Q: The target is 2'-deoxynucleoside 5'-phosphate N-hydrolase 1.

Target sequence: MKMIYMNIYIAHSTEFDYKKELYDLIRQSGFNLEHKFILPHENSDEKFSSKEFFKNGCDLVIAEISYASTGMGIELGWANMFDIPIVCIYKKGSVLSRSLEEVCGEMIEYDNDIENVINKLLVNF

Starting nanobody: QVQLQESGGGLVQAGGSLRLSCAASGNLSNILFTGWYRQAPGKEREFVASIFSQGRTEYADSVKGRFTISRDNAKNTVYLQMNSLKPEDTAVYYCAVFQLVNSRYAFFVPYWGQGTQVTVSS

The predicted pose of the binder on its target:
């Protein structure tokens, strides 16, 4: 079956080393050439205009929700209202807001191996 | 969970047109995309076209410019308009929905219709 090409937004808090823990991992993965990953702070620490992207081109949101973030919460609210599927991933032991159950289509726990979770999410395409 | 029914197939002469329909029912939440696939005898099933939840579309190179996928959300129906049909378009056409499953081991799960035959005579 031919791979479906997707525009995937990576939502996350800035309260951890997301460049190393998310961005480098995604860019070094085999899926990096098979999908378009939107990494909102990759080229700048300035805000990415995610609302406009969600209106016109986003197919899937993968959200790392281990750390509370007002900005991410707003983004997930927008994606949810635009009917974009949202997959939420979190570290084992995280304390998560109940509101996330309202916007996450799925919530997937991981334990120090975020690469494995992303691989499992994307390998079925 | 999701049930799909294709319709609109048939016999048509080369150069003709057909419109396929894929009516969906059941739990239709968190759909990533709806796609059309086709399988000719002795060949593998191949991608034809898809429409994502926000309306973005993708097409196989072999059908670009001839086929158009569209959606009527009020009817939960996805259409494939097939123009300028060629004998090589002859196949069983399948509708598929890829849905995010609300479970602990969440994966996108495809649900398939029964298929509708399209036969293009020369």
């Amino acid at each position: 079956m031919k791979m479906i090409y997707m525009n995937i937004y990576i939502a996350h808090s800035t309260e951890f080393d997301y460049k190393k823990e998310l961005y480098d991992l995604i860019r070094q993965s085999g899926f990096n050439l098979e999908h378009k990953f939107i990494l909102p702070h990759e080229n700048s620490d300035e805000k990415f205009s995610s609302k406009e992207f969600f209106k016109n081109g986003c197919d899937l949101v993968i959200a790392e929700i281990s750390y509370a973030s007002t900005g991410m919460g707003i983004e997930l609210g927008w994606a949810n209202m635009f009917d974009i599927p949202i997959v939420c991933i979190y570290k084992k032991g995280s304390v998560l807001s109940r509101s996330l159950e309202e916007v996450c289509g799925e919530m997937i726990e991981y334990d120090n191996d975020i690469e494995n979770v992303i691989n499992k999410l994307l390998v079925n395409f | 969970q999701v049930q799909l029914q294709e319709s609109g197939g048939g016999l048509v002469q080369a150069g003709g047109s057909l419109r396929l329909s894929c009516a969906a029912s059941g739990n239709l939440s968190n759909i990533l995309f709806t796609g059309w696939y086709r399988q000719a005898p002795g060949k593998e099933r191949e991608f034809v076209a898809s429409i994502f939840s926000q309306g973005r579309t993708e097409y196989a190179d072999s059908v670009k410019g001839r086929f158009t996928i569209s959606r009527d959300n009020a009817k939960n129906t996805v259409y494939l308009q097939m123009n300028s049909l060629k004998p090589e378009d002859t196949a069983v056409y399948y509708c598929a929905v890829f849905q995010l499953v609300n479970s602990r081991y969440a994966f996108f799960v495809p649900y398939w219709g029964q298929g509708t035959q399209v036969t293009v005579s020369s």

All structures and binding effects here are predicted by computation, not measured.

Q: Numbering each chain sequentially, what does the nanobody's CDR2 mutation Glu58Gln do?

A: Computed binding goes up. Glu58 only grazes target Tyr5, whereas Gln58 packs against it and hydrogen-bonds to the backbone of target Met3 and Tyr5. An amide can donate hydrogen bonds as well as accept them, which probably suits this stretch of backbone. This variant becomes the parent sequence.

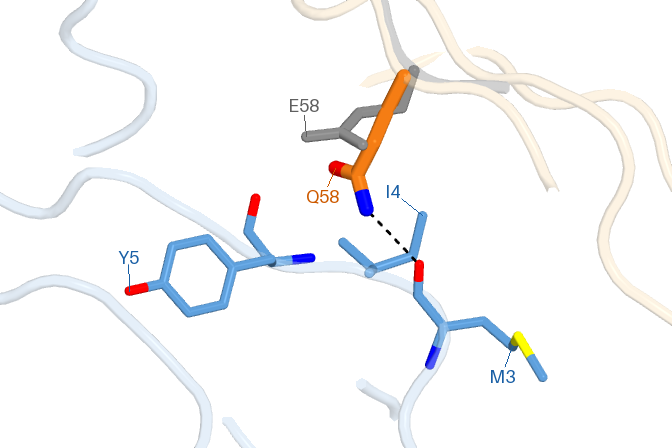
Glu58Gln beside target Met3, Ile4 and Tyr5, with the old side chain gray, the new one orange and target residues blue. Throughout, dashed lines are the polar contacts of just the one model drawn; a bond that most other predictions lack is treated as absent in the text.

Q: What about Ser53Val, Leu100Arg, Ser103Ala and Tyr105Thr together?

A: They bring a predicted loss. Val53 cannot keep serine's hydrogen bond to the backbone of target Asp83. In CDR3, Arg100 bonds to the backbone of target Ile86 but gives up leucine's packing on target Val87 and Gly105. New polar contacts may not repay that packing. The parent sequence stays.

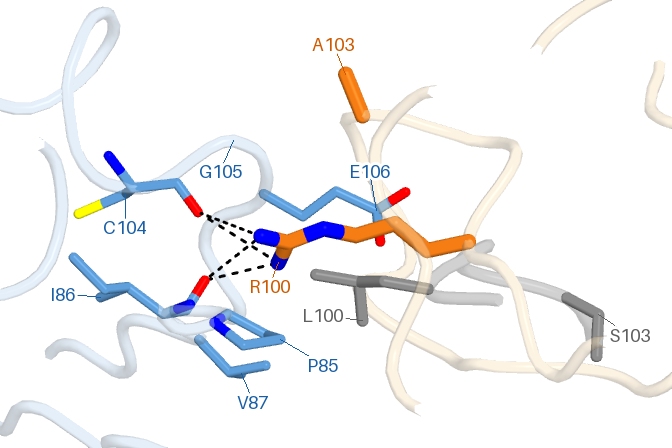
Leu100Arg and Ser103Ala near target Ile86, Val87 and Glu106.

Q: How do Leu32Trp, Ser53Tyr, Leu100His and Arg104Asn fare?

A: The calculation strongly disfavors them, so they are dropped. Trp32 keeps leucine's CDR1 contacts, but His100 trades target Val87, Gly105 and Glu106 for Pro85, and the binder's Phe107 leaves target Ile108 and Lys120. A loosened CDR3 is a plausible cause.

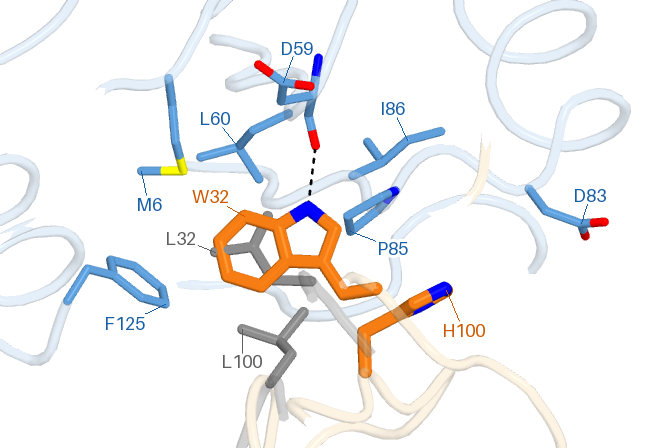
Leu32Trp and Leu100His near target Met6, Pro85 and Phe125.

Q: And Phe107Tyr by itself?

A: Computed binding is essentially unchanged. Phe107 lies against target Ile108, Lys120 and Leu121, while Tyr107 only brushes the latter two. The contacts don't explain why this costs so little. The parent sequence keeps phenylalanine.

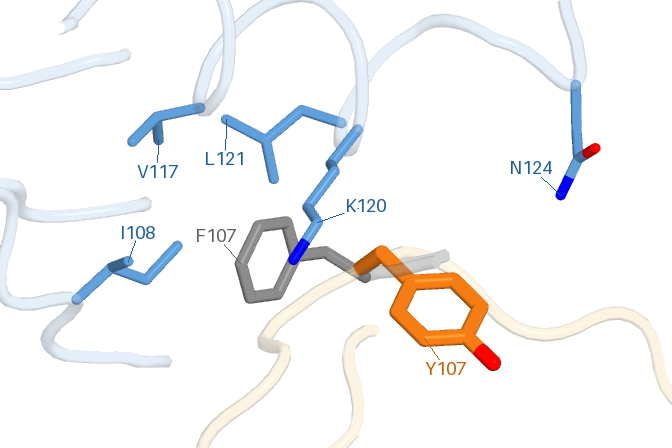
Phe107Tyr beside target Ile108, Lys120 and Leu121.

Q: What happens with Phe98Glu, Ser103Ala, Phe107Tyr and Phe108Gly?

A: The predicted loss is large, and the set is discarded. No reliable binding arrangement emerges. In the parent sequence, Phe98 and Phe108 both rest on target Phe125, and Phe108 also covers target Leu60, Val87 and Leu121. Swapping these rings for a charge and a glycine likely strips away hydrophobic support.

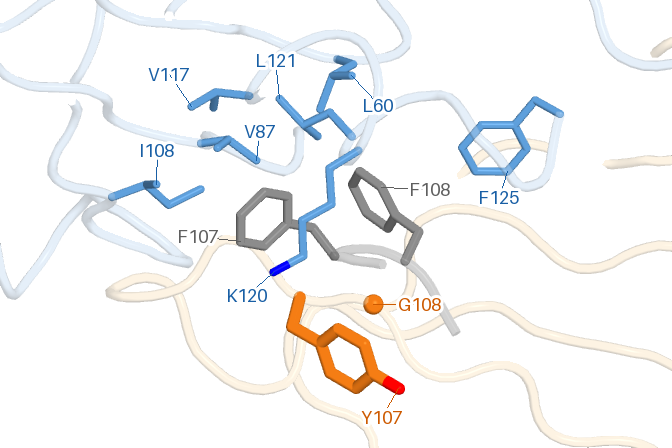
Phe108Gly and Phe107Tyr, laid onto the earlier design's pose, near target Leu60, Val87, Leu121 and Phe125.

Q: How about Asn30Ser, Phe52Ile, Ala106Thr and Phe107Leu?

A: Computed binding goes down sharply. Ile52 keeps target Asp59 but loses Ile4 and Met6, which the CDR2 phenylalanine reaches, and Leu107 no longer meets target Lys120. The smaller side chains may cover too little surface, though neither is isolated here. None is kept.

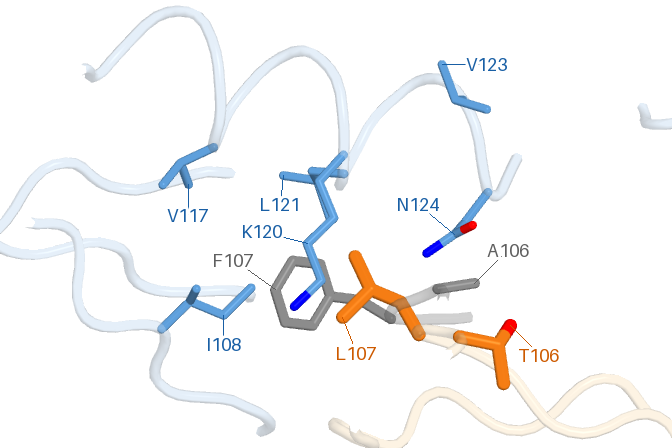
Phe107Leu and Ala106Thr near target Ile108, Lys120, Leu121 and Asn124.

Q: What does Asn102Lys do in CDR3?

A: The calculation is about neutral on it. Lysine packs against target Glu106 as asparagine does, and despite the opposite charges no salt bridge appears. The parent sequence is unchanged.

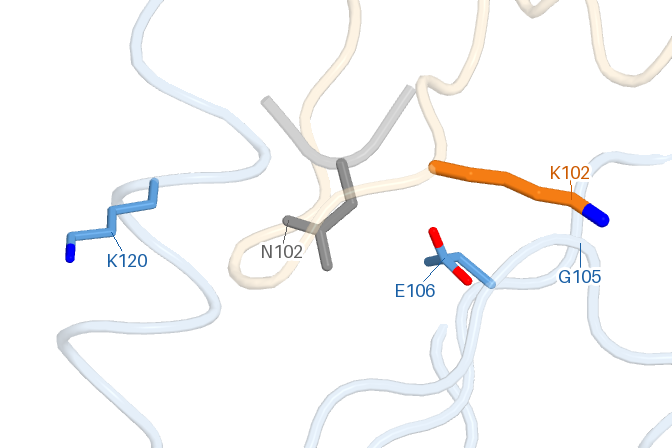
Asn102Lys near target Gly105, Glu106 and Lys120.

Q: And Phe108Leu?

A: It is computed to be unfavorable. Leu108 still touches target Phe125 but loses Leu60, Val87 and Leu121, along with a backbone hydrogen bond to target Asn124. Being hydrophobic seems insufficient: this patch appears to need the ring's breadth. Phe108 stays.

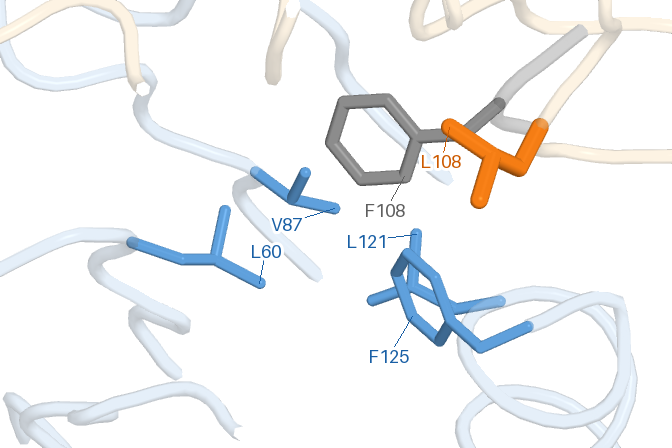
Phe108Leu beside target Leu60, Val87, Leu121 and Phe125.

Q: What comes of Phe52Arg, Arg56Phe, Gln58Ile and Phe107Tyr?

A: A large predicted loss, so the parent sequence stands. The complex cannot be modelled with confidence. The CDR2 mutations remove the ring on target Ile4 and Met6, the arginine that pairs with target Asp59, and the amide that bonds to the target's backbone. Any of these could matter.

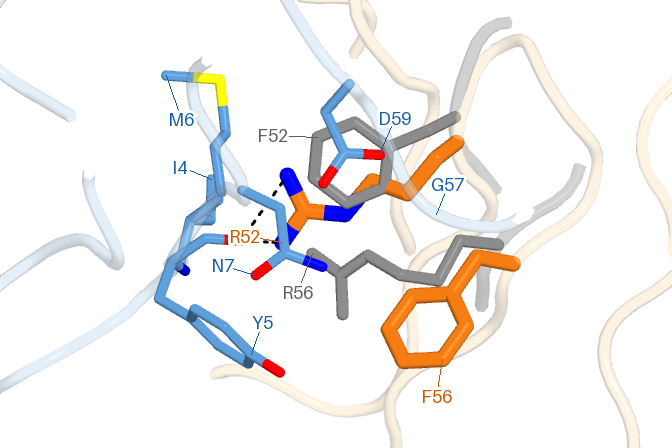
Phe52Arg and Arg56Phe near target Ile4, Tyr5, Met6 and Asp59.

Q: What about Phe33Tyr, Asn102Leu, Ser103Glu and Ala106Gln?

A: These are computed to be highly unfavorable and are set aside. Tyr33 still packs on target Ile4 and Phe125, but Glu103 loses the backbone hydrogen bond that Ser103 makes to target Lys120. Placing a hydroxyl against hydrophobic residues might also cost something, yet the contacts don't account for so large a drop.

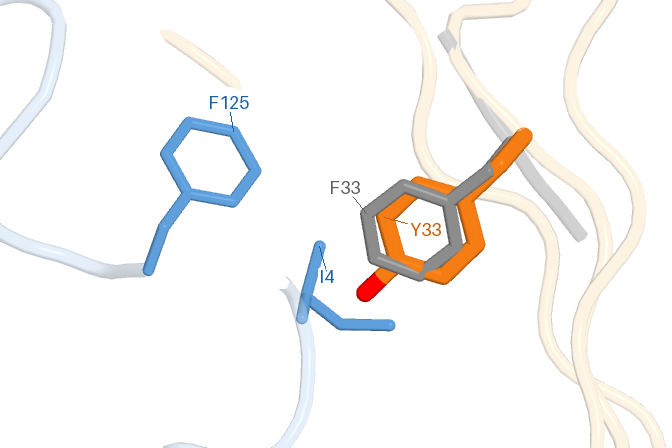
Phe33Tyr beside target Ile4 and Phe125.

Q: How do Ser50Tyr, Phe52Leu, Leu100Gly and Phe107Trp compare with the parent sequence?

A: Computed binding falls steeply, and they are not adopted. Leu52 and Trp107 keep their predecessors' partners, and Tyr50 packs on target Ile4 while the binder's framework Phe47 loses it. Gly100 has no side chain to cover target Val87 and may leave a gap under CDR3.

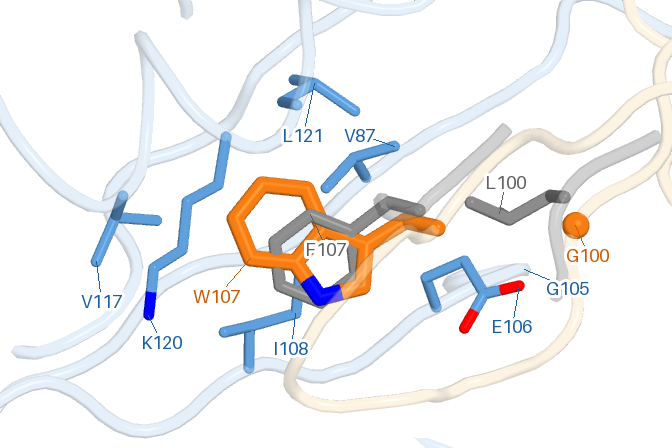
Phe107Trp and Leu100Gly near target Val87, Glu106, Ile108 and Leu121.

Q: What is the effect of Phe33Gln, Phe52Ser, Arg104Phe and Phe108Met?

A: They are heavily disfavored by the calculation. The nanobody shifts on the target. Gln33 loses target Phe125, Ser52 exchanges its packing for a hydrogen bond to target Asp59, and Met108 leaves the hydrophobic patch for target Asn124. Losing these rings together probably unseats the binder. The parent sequence stays.

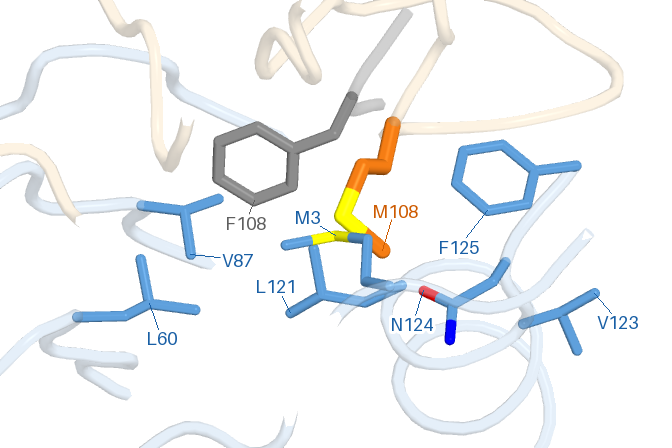
Phe108Met near target Leu60, Val87, Asn124 and Phe125.

Q: And Gln54Gly, Phe98Val, Asn102Arg and Phe107Tyr?

A: They give a predicted gain and are all carried forward. Arg102 forms a salt bridge with target Glu106, Val98 touches target Met1 as well as Phe125, and Tyr107 keeps phenylalanine's contacts in this setting. Gly54 gives up hydrogen bonds to the backbone of target Phe54 and Lys55, but the nearby binder Arg56 now packs on target Gly57 and Asp59. Glycine may let CDR2 settle closer, though no single mutation can be credited.

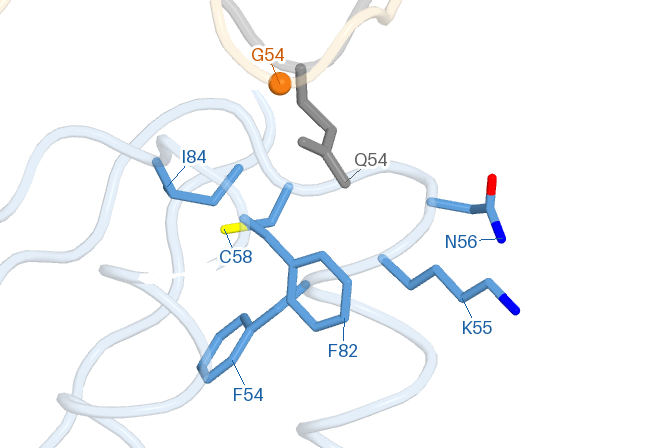
Gln54Gly near target Phe54, Lys55, Phe82 and Ile84.

Q: What does Tyr105Asp do?

A: Computed binding holds about level. Either side chain only skims target Lys120, which suggests that this CDR3 position carries little of the interface. The parent sequence retains tyrosine.

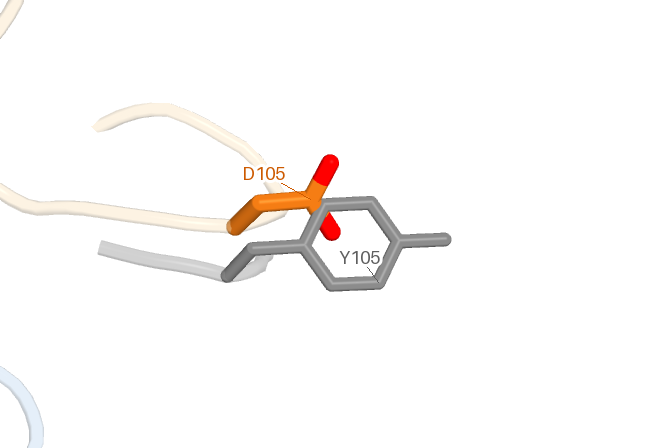
Tyr105Asp, with no target residue close enough to be drawn.

Q: How about Leu32Thr, Ala96Ser, Leu100Phe and Pro110Met?

A: The calculation disfavors them by a wide margin, and none is retained. Thr32 keeps target Pro85 but loses Met6 and Phe125, and Met110 loses proline's contact with target Met1. Phe100 reaches target Leu121, while the binder's Phe108 comes off target Leu60. Thinner hydrophobic packing, perhaps with crowding from the added ring, could explain it.

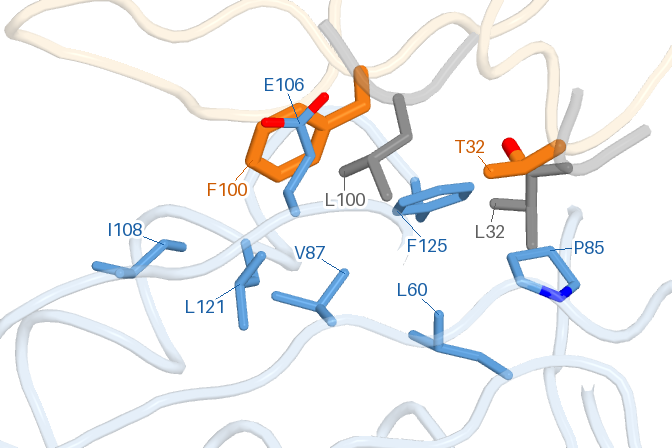
Leu100Phe and Leu32Thr near target Pro85, Val87, Leu121 and Phe125.

Q: What happens with Asn30Tyr, Ser50Leu, Arg56Phe and Arg102Gly?

A: Computed binding goes down a long way. Tyr30 and Leu50 add packing, but the salt bridges to target Asp59 and Glu106 vanish with the arginines, as does Arg56's bond to the backbone of target Tyr5. Extra nonpolar contact apparently cannot replace this charge pairing. The parent sequence stands.

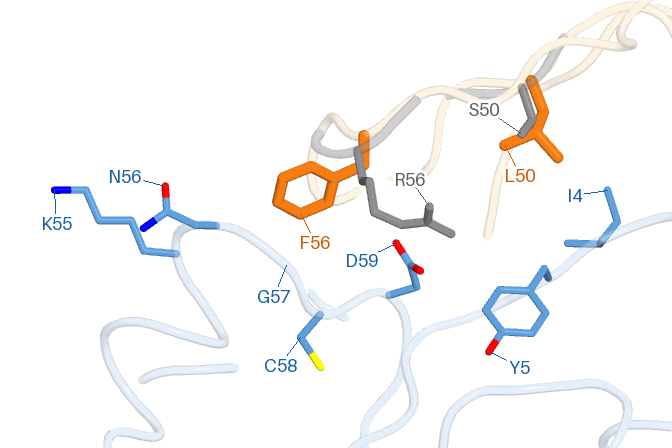
Arg56Phe and Ser50Leu near target Ile4, Tyr5, Gly57 and Asp59.

Q: And Phe52Thr alone?

A: It is a predicted loss, so Phe52 stays. Threonine hydrogen-bonds to target Asp59 but leaves Ile4 and Met6. The binder's Phe47 also loses target Met3 and Ile4, and its Arg56 loses the bond to target Tyr5. The ring seems both to supply packing and to hold its neighbors in place.

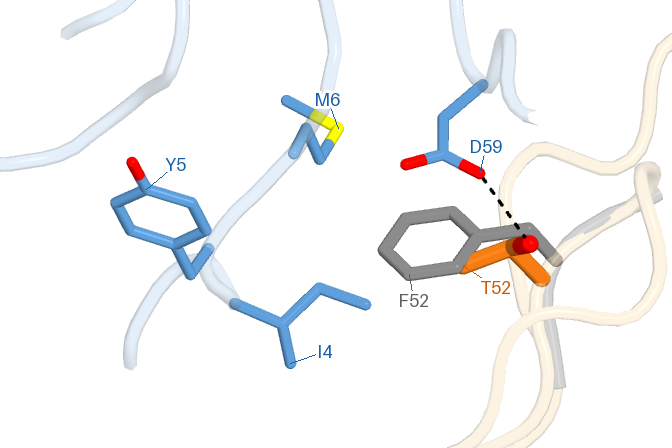
Phe52Thr beside target Ile4, Tyr5, Met6 and Asp59.

Q: What about Gln99Arg, Val101Leu, Tyr105Asp and Val109Thr?

A: The set is computed to be favorable and joins the parent sequence. Of these CDR3 residues, only Asp105 touches the target, faintly, at Lys120. Elsewhere, binder Ser53 regains its hydrogen bond to the backbone of target Asp83, and Leu100 adds target Pro85. An effect on loop shape is possible, but the mutated residues' own contacts don't explain the gain.

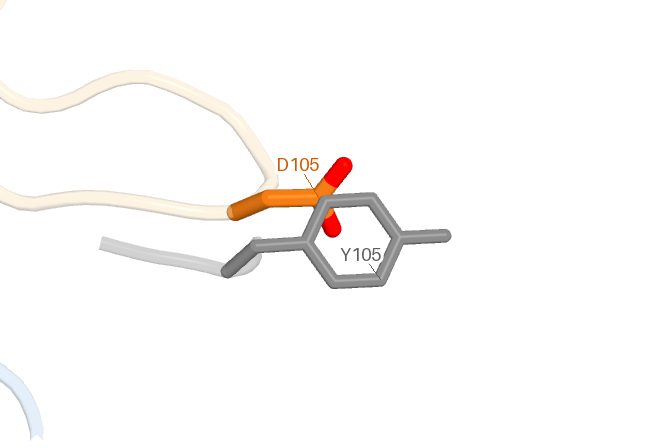
Tyr105Asp, shown without target residues because none lies near enough.

Q: Which design is best overall?

A: The one from that round, with a large predicted gain over the start and a confidently modelled interface. It carries Gln54Gly, Glu58Gln, Phe98Val, Gln99Arg, Val101Leu, Asn102Arg, Tyr105Asp, Phe107Tyr and Val109Thr.

Final sequence: QVQLQESGGGLVQAGGSLRLSCAASGNLSNILFTGWYRQAPGKEREFVASIFSGGRTQYADSVKGRFTISRDNAKNTVYLQMNSLKPEDTAVYYCAVVRLLRSRDAYFTPYWGQGTQVTVSS

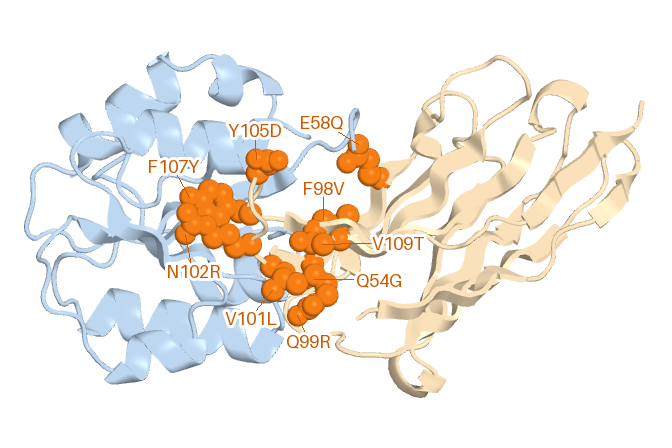
The final complex, with the target pale blue, the binder pale orange and side chains that differ from the start as orange spheres.

Q: What does this target want from a binder?

A: The predictions favor broad hydrophobic cover. Single mutations support binder Phe52 over target Ile4 and Met6, and binder Phe108 against target Leu60 and Phe125. Grouped mutations suggest, less firmly, keeping Leu32 and Phe33 on target Phe125 and Leu100 on target Val87. Binder position 107 takes phenylalanine or tyrosine beside target Ile108 and Leu121.

Around that packing, the predictions favor well-matched polar groups: binder Gln58 for the backbone of target Met3 and Tyr5, and probably Arg56 for target Asp59. Arg102 beside target Glu106 belongs to a favored set, although lysine there makes no predicted difference. Position 105 accepts tyrosine or aspartate.

The calculation disfavors shrinking the rings at binder positions 52 and 108, even in exchange for a new hydrogen bond at 52, and it disfavors every tested set that replaces Leu100 or Arg56.